The target is a heavy metal transporter from Hyphomicrobiales, or possibly one domain of it.

Target sequence: MKRKENPMTTTTFTVPDMTCAHCEKTIRGAVSDALPGADVTIDLAAHSVTIDGDAAKAEEAMREAGYSPERAG

Starting binder sequence: PSPRERMIAFLKKELKKFKRLLKEYKDPKAMAKVLKVKKKVKNEAEKGSLFRRRLELILDLIENDLKTKEPREWAIDRIIRIIQYKIMKLEAQ

A model of the two together, with the target as the first chain:
């Protein structure tokens, strides 16, 4: 069953308070814990997190880790 | 008091300590405060919970930052935000 790379499940968040490498590591860990196997792409310079998976779970995971994600679209 | 109410009271008390630590991030007692909170999280948070695991990860980062004497403001701010969110969720139950 091949559901990775489905554009309809890809969500990009802007995370303004993700400003450093420690922030990136923390967010990647939190999302991976909540969505095992989901693709997580982080662009620290753009303050963006792109998730291939359940956007609501990813958002909750980032908030539980102390960040303030906003939908980019 | 219920276990939920005790967790809320514990978290509110620790939140005040971390807010003070953030204002005084060069506080010579900072390491002792971090270690004390790590012990309390182990004793008070549900074993194996994601909340406990996330708190422990951030506390480890703060501890490492204190050892290297790097700026720690972001890590302390992070733990404050994690605690605030958990309090909000517990109060909403």
């Amino acid at each position: 069953m091949k559901r990775k790379e489905n554009p309809m499940t890809t969500t990009t968040f802007t995370v303004p308070d993700m400003t450093c490498a420690h922030c990136e590591k923390t967010i990647r860990g939190a999302v991976s814990d909540a969505l095992p196997g989901a693709d997580v792409t982080i662009d620290l310079a753009a303050h963006s997190v792109t998730i291939d998976g359940d956007a609501a779970k990813a958002e909750e995971a980032m908030r539980e880790a102390g960040y303030s994600p906003e939908r980019a679209g | 008091p219920s276990p939920r109410e005790r967790m809320i009271a514990f978290l509110k008390k620790e939140l005040k300590k971390f807010k003070r630590l953030l204002k005084e991030y060069k506080d010579p007692k900072a390491m002792a405060k971090v270690l004390k909170v790590k012990k309390k999280v182990k004793n008070e948070a549900e074993k194996g919970s994601l909340f406990r695991r996330r708190l422990e990860l951030i506390l480890d980062l703060i501890e490492n930052d204190l050892k290297t004497k790097e700026p720690r403001e972001w890590a302390i701010d992070r733990i404050i935000r994690i605690i605030q969110y958990k309090i909000m969720k517990l109060e909403a139950q």

Every structure and effect described here is computationally predicted rather than measured.

Round 1 mutates Arg78 to Asn and Lys89 to Thr in helix 4 of the starting binder, which has no reliable placement on the target. Predicted binding is essentially unchanged, and the start remains the running best. The variant's placement is also uncertain.

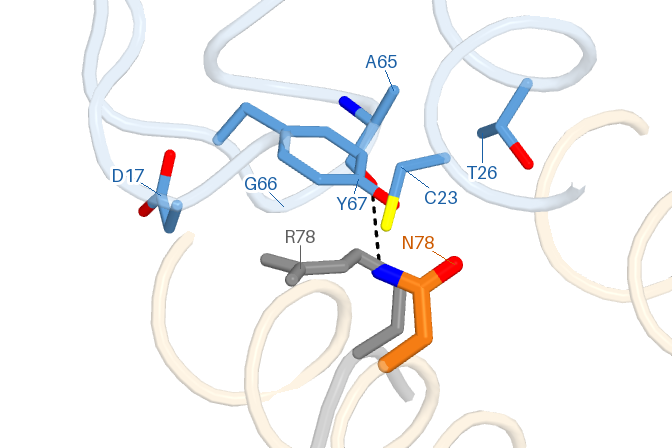
Binder Arg78 to Asn, with the old side chain in gray, the new in orange and target residues, including Ala65, Gly66 and Tyr67, in blue. Throughout, dashed lines are the polar contacts of just the one model drawn; the text counts only contacts that most of the models share.

Round 2 changes Trp74 to Leu and Arg78 to Leu, two helix 4 positions without established contacts. Predicted binding is reduced. An aromatic ring and a charge are removed, but with no dependable pose neither can be blamed.

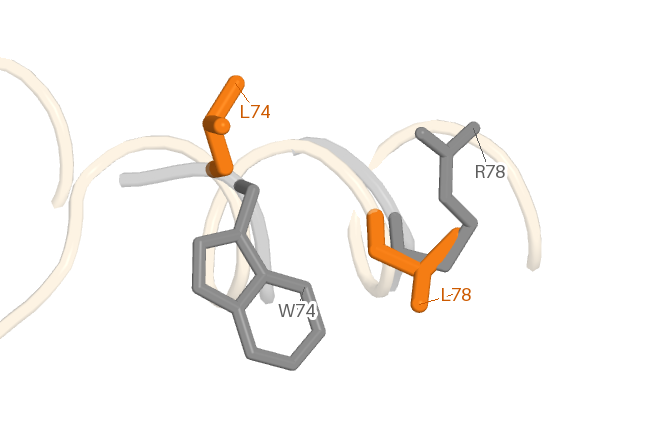
Binder Trp74 to Leu and Arg78 to Leu, with the old binder overlaid on the new pose and no target residue near enough to draw.

In round 3, the binder takes Leu61 to Gln in helix 3 and Lys89 to Tyr in helix 4, again without known partners. The pair is predicted to impair binding. The complex remains too uncertain to suggest why.

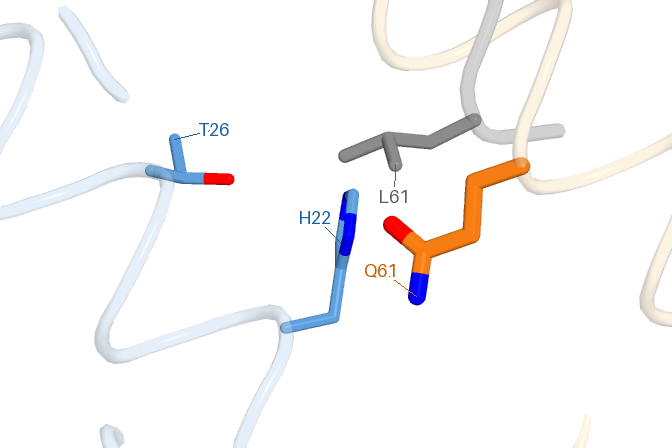
Binder Leu61 to Gln, with target His22 and Thr26.

Round 4 enlarges two helix 4 side chains whose contacts are undefined, Ile82 to Tyr and Tyr85 to Trp. Predicted binding is reduced, so the start is kept. No trustworthy pose emerges to explain the loss.

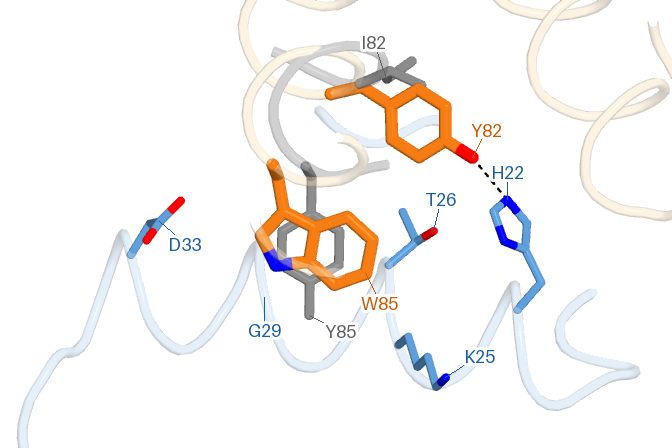
Binder Ile82 to Tyr and Tyr85 to Trp, with the old binder overlaid on the new pose near target His22, Lys25, Thr26, Gly29 and Asp33.

Round 5 mutates Leu50 to Ala in binder helix 3, where the leucine has no assignable contacts. This is predicted to improve binding greatly, and the variant becomes the running best. The binder now adopts a defined pose, in which Ala50 only grazes target Glu64. Since alanine adds so little contact, the likely benefit is the removal of bulk that kept the helix from settling against the target.

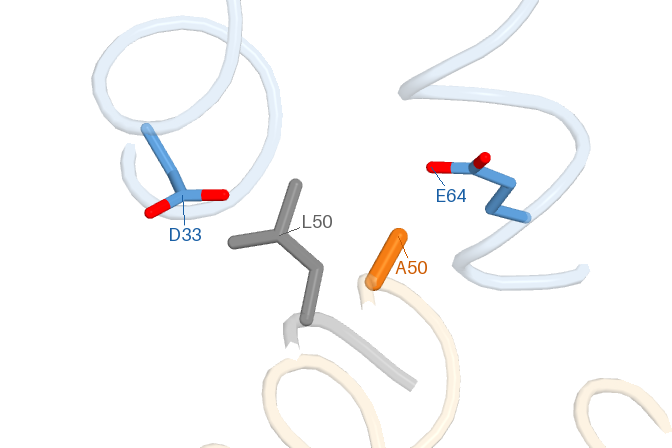
Binder Leu50 to Ala, with target Asp33 and Glu64.

Round 6 combines Pro71 to Tyr and Tyr85 to Ile in binder helix 4. The proline rests against target His22, while Tyr85 lies along target Glu60, Arg63 and Glu64 and hydrogen-bonds to Glu60. Predicted binding is sharply reduced, and the pose becomes uncertain. Isoleucine lacks tyrosine's broad ring and hydroxyl, which may account for the loss, although added bulk at position 71 could also contribute.

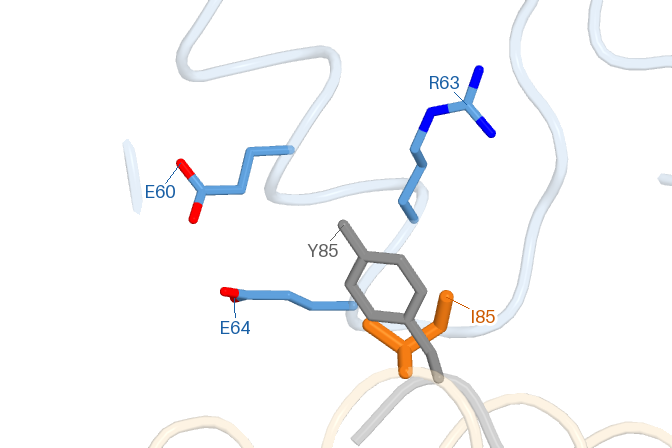
Binder Tyr85 to Ile, with target Glu60, Arg63 and Glu64.

Round 7 pairs Leu57 to Met with Pro71 to Asp. The leucine, in helix 3, contacts target Thr26 and Gly29, and the proline contacts target His22. Predicted binding is improved, and both mutations carry forward. Met57 keeps the leucine's partners and reaches target Ala30, while Asp71 adds a hydrogen bond to its contact with His22. Nearby, binder Asp65 gains a salt bridge to target Lys25, and binder Leu66 meets His22. A polar partner for the histidine and a flexible chain against the target helix may both help, but their effects cannot be separated.

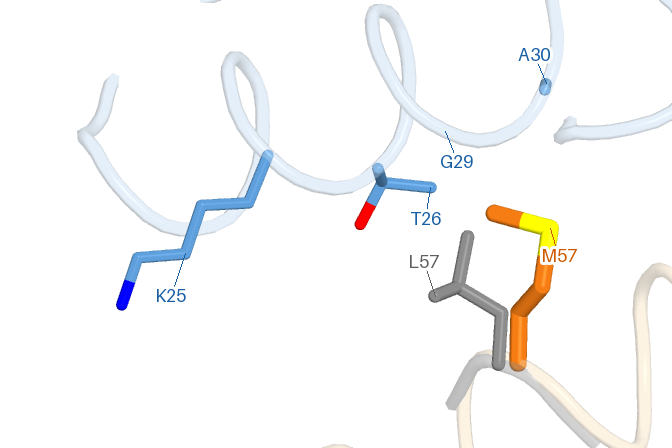
Binder Leu57 to Met, with target Lys25, Thr26, Gly29 and Ala30.

Round 8 changes Lys38 to Leu and Lys42 to Ile in binder helix 2, where neither lysine consistently touches the target. The mutations are predicted to improve binding and join the running best. The new residues also lack stable target contacts. Elsewhere, binder Trp74 gains contact with target Thr26 and binder Arg81 forms a salt bridge with target Asp17, while binder Met57 leaves target Ala30. The effect is probably indirect, perhaps through better packing within the binder.

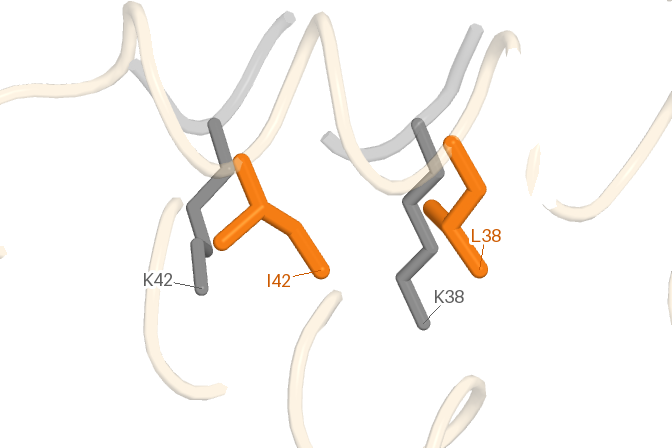
Binder Lys38 to Leu and Lys42 to Ile, with no target residue near enough to draw.

Round 9 introduces Leu61 to Glu and Ile82 to Val. The leucine only brushes target Lys25 and Thr26, and the isoleucine sits against target Ala65. Predicted binding is greatly reduced. Glu61 contacts target His22 and hydrogen-bonds to Thr26, and Val82 still meets Ala65. However, binder Arg53 loses its packing against target Asp33, and binder Arg54 loses its bonds to the target's Ala30 backbone and Glu64. Helix 3 may shift, trading established interactions for less useful ones.

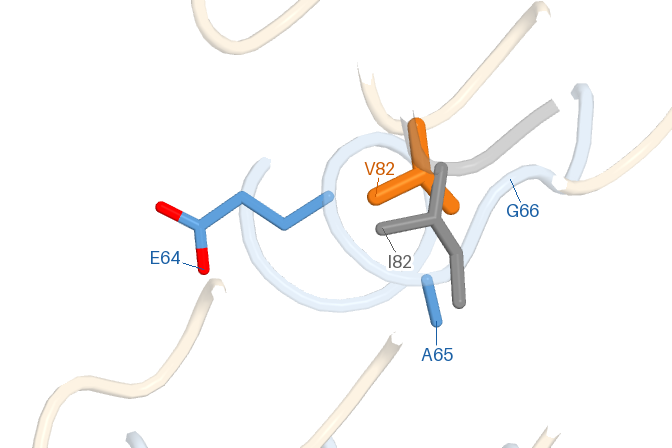
Binder Ile82 to Val, with target Glu64, Ala65 and Gly66.

Round 10 mutates Arg53 to Phe and Arg78 to Ala. Binder Arg53 forms a salt bridge with target Asp33. Binder Arg78 hydrogen-bonds to the target backbone at Ala65 and Gly66, and to Tyr67, against which it also lies. Together the mutations are predicted to impair binding severely. Phe53 touches Asp33 but cannot pair with its charge, Ala78 makes no lasting contact, and binder Met57 and Trp74 both lose target Thr26. Losing either arginine's polar interactions could explain the drop.

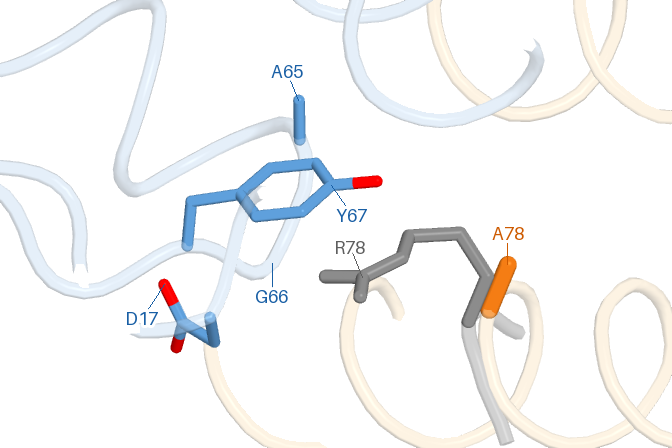
Binder Arg78 to Ala, with target Asp17, Ala65, Gly66 and Tyr67.

Round 11 tests Ile82 to Phe alone, where helix 4 meets target Ala65. Predicted binding is strongly reduced, and the binder can no longer be placed reliably. The space against this alanine is probably too tight for an aromatic ring.

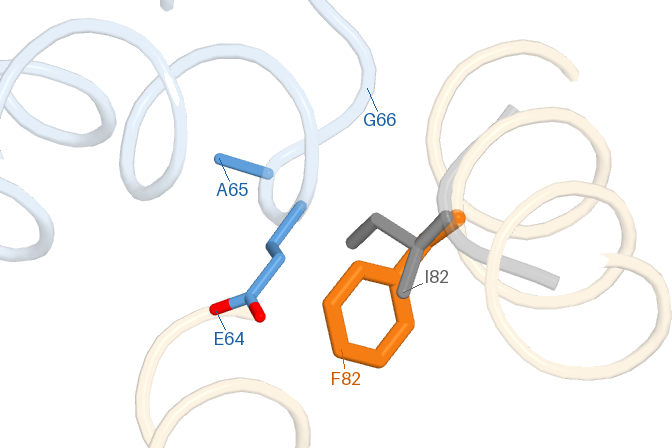
Binder Ile82 to Phe, with target Glu64, Ala65 and Gly66.

Round 12 makes Leu61 to Ile, at the fringe of target Lys25 and Thr26, and Leu66 to Val, in the binder loop touching target His22. Predicted binding is about the same, and the running best stands. Ile61 now contacts His22 and Lys25 while Val66 loses its contact, so the two may offset each other. The Trp74 and Arg81 contacts that the binder gained in round 8 disappear, suggesting that they are not essential.

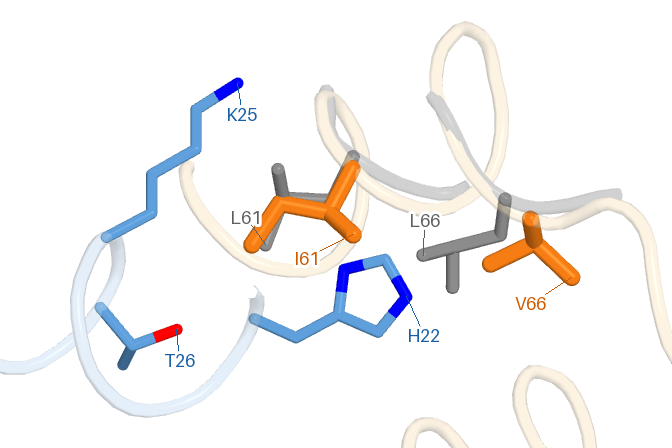
Binder Leu61 to Ile and Leu66 to Val, with target His22, Lys25 and Thr26.

Round 13 combines Arg54 to Asp and Trp74 to Thr. The arginine forms salt bridges with target Asp33 and Glu64 and hydrogen-bonds to the Ala30 backbone; the tryptophan covers target Cys20, His22, Cys23 and Thr26. A large reduction in predicted binding follows, with no well-defined pose. Aspartate is likely repelled by the two acids, and threonine is probably too small to replace the indole ring.

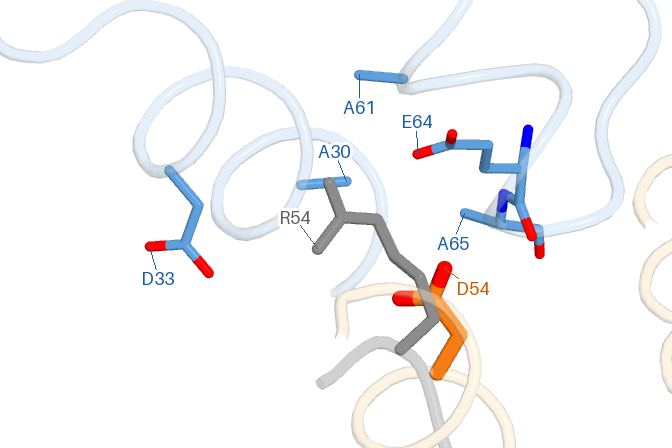
Binder Arg54 to Asp, with target Ala30, Asp33, Glu64 and Ala65.

Round 14 changes Asp65 to Glu in helix 3 and Arg78 to Glu in helix 4. The aspartate pairs with target Lys25, and the arginine bonds to target Ala65, Gly66 and Tyr67. The pair is predicted to impair binding greatly, leaving the placement unresolved. Charge reversal at position 78 is the likelier cause, since glutamate cannot donate arginine's hydrogen bonds, but the longer acid at binder position 65 is not tested alone.

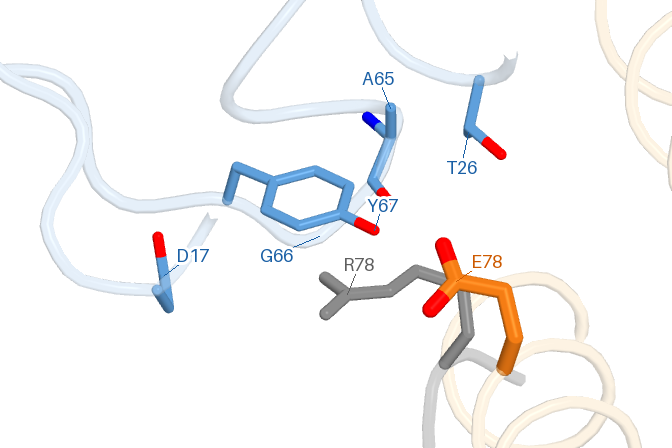
Binder Arg78 to Glu, with target Asp17, Ala65, Gly66 and Tyr67.

Round 15 pairs Trp74 to Thr with Lys89 to Asn. The tryptophan lies over the target's Cys20 to Thr26 patch, and the lysine forms a salt bridge with target Glu60. Predicted binding is much reduced. Thr74 scarcely reaches Cys20, Asn89 only skims Glu60, and binder Asp71 loses its hydrogen bond to target His22. The shorter side chains seem to loosen both ends of helix 4.

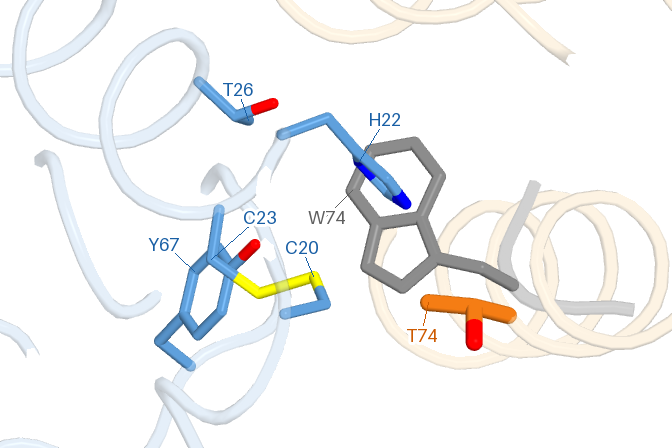
Binder Trp74 to Thr, with target Cys20, His22, Cys23 and Thr26.

Round 16 mutates Leu66 to Tyr, beside target His22, and Arg78 to Asn, where the arginine bonds to target Ala65, Gly66 and Tyr67. Predicted binding is reduced. Tyr66 still contacts His22, and Asn78 retains Ala65 and Tyr67 but misses the Gly66 backbone, which binder Arg81 takes up. Binder Arg54 also loses its hydrogen bond to target Ala30. The shorter, neutral asparagine may only partly replace arginine, though Tyr66 could share the blame.

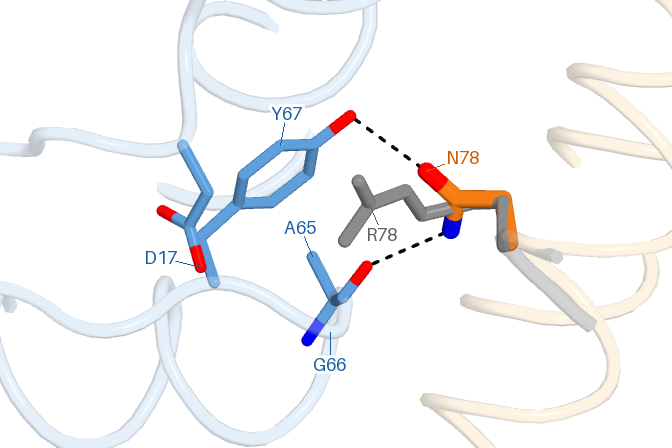
Binder Arg78 to Asn, with target Asp17, Ala65, Gly66 and Tyr67.

The best design overall is that of round 8, with predicted binding greatly improved over the start. It carries Lys38 to Leu, Lys42 to Ile, Leu50 to Ala, Leu57 to Met and Pro71 to Asp.

Final binder sequence: PSPRERMIAFLKKELKKFKRLLKEYKDPKAMAKVLKVLKKVINEAEKGSAFRRRLEMILDLIENDLKTKEDREWAIDRIIRIIQYKIMKLEAQ

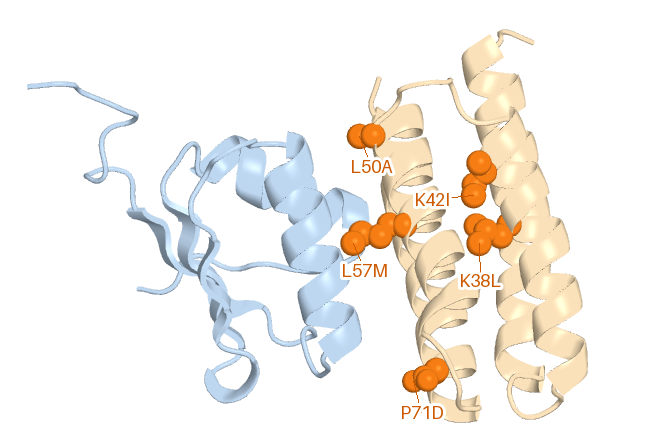
The final complex, with the target in pale blue, the binder in pale orange and side chains that differ from the start as orange spheres.

The predictions favor a binder that engages this target through helices 3 and 4. On helix 3, they favor a small residue at position 50, arginines at 53 and 54 facing the target's acidic Asp33 and Glu64 patch, a flexible hydrophobic chain at 57 against target Thr26 and Gly29, and aspartate at 65 opposite target Lys25. On helix 4, they favor a hydrogen-bond partner for target His22 at 71, a large aromatic at 74 over the target's cysteines, and arginine at 78 for the target's Gly66 and Tyr67 loop. Further along, the preferred residues are isoleucine at 82 against target Ala65, and tyrosine at 85 and lysine at 89 around target Glu60. Hydrophobic residues at binder positions 38 and 42 appear to help indirectly.

The predictions disfavor leucine's bulk at binder position 50, a ring at 82, acids at 54, 61 or 78, and smaller side chains at 74, 78, 85 or 89. Only positions 50 and 82 are tested by single mutations, so the other preferences rest on paired changes and modelled contacts.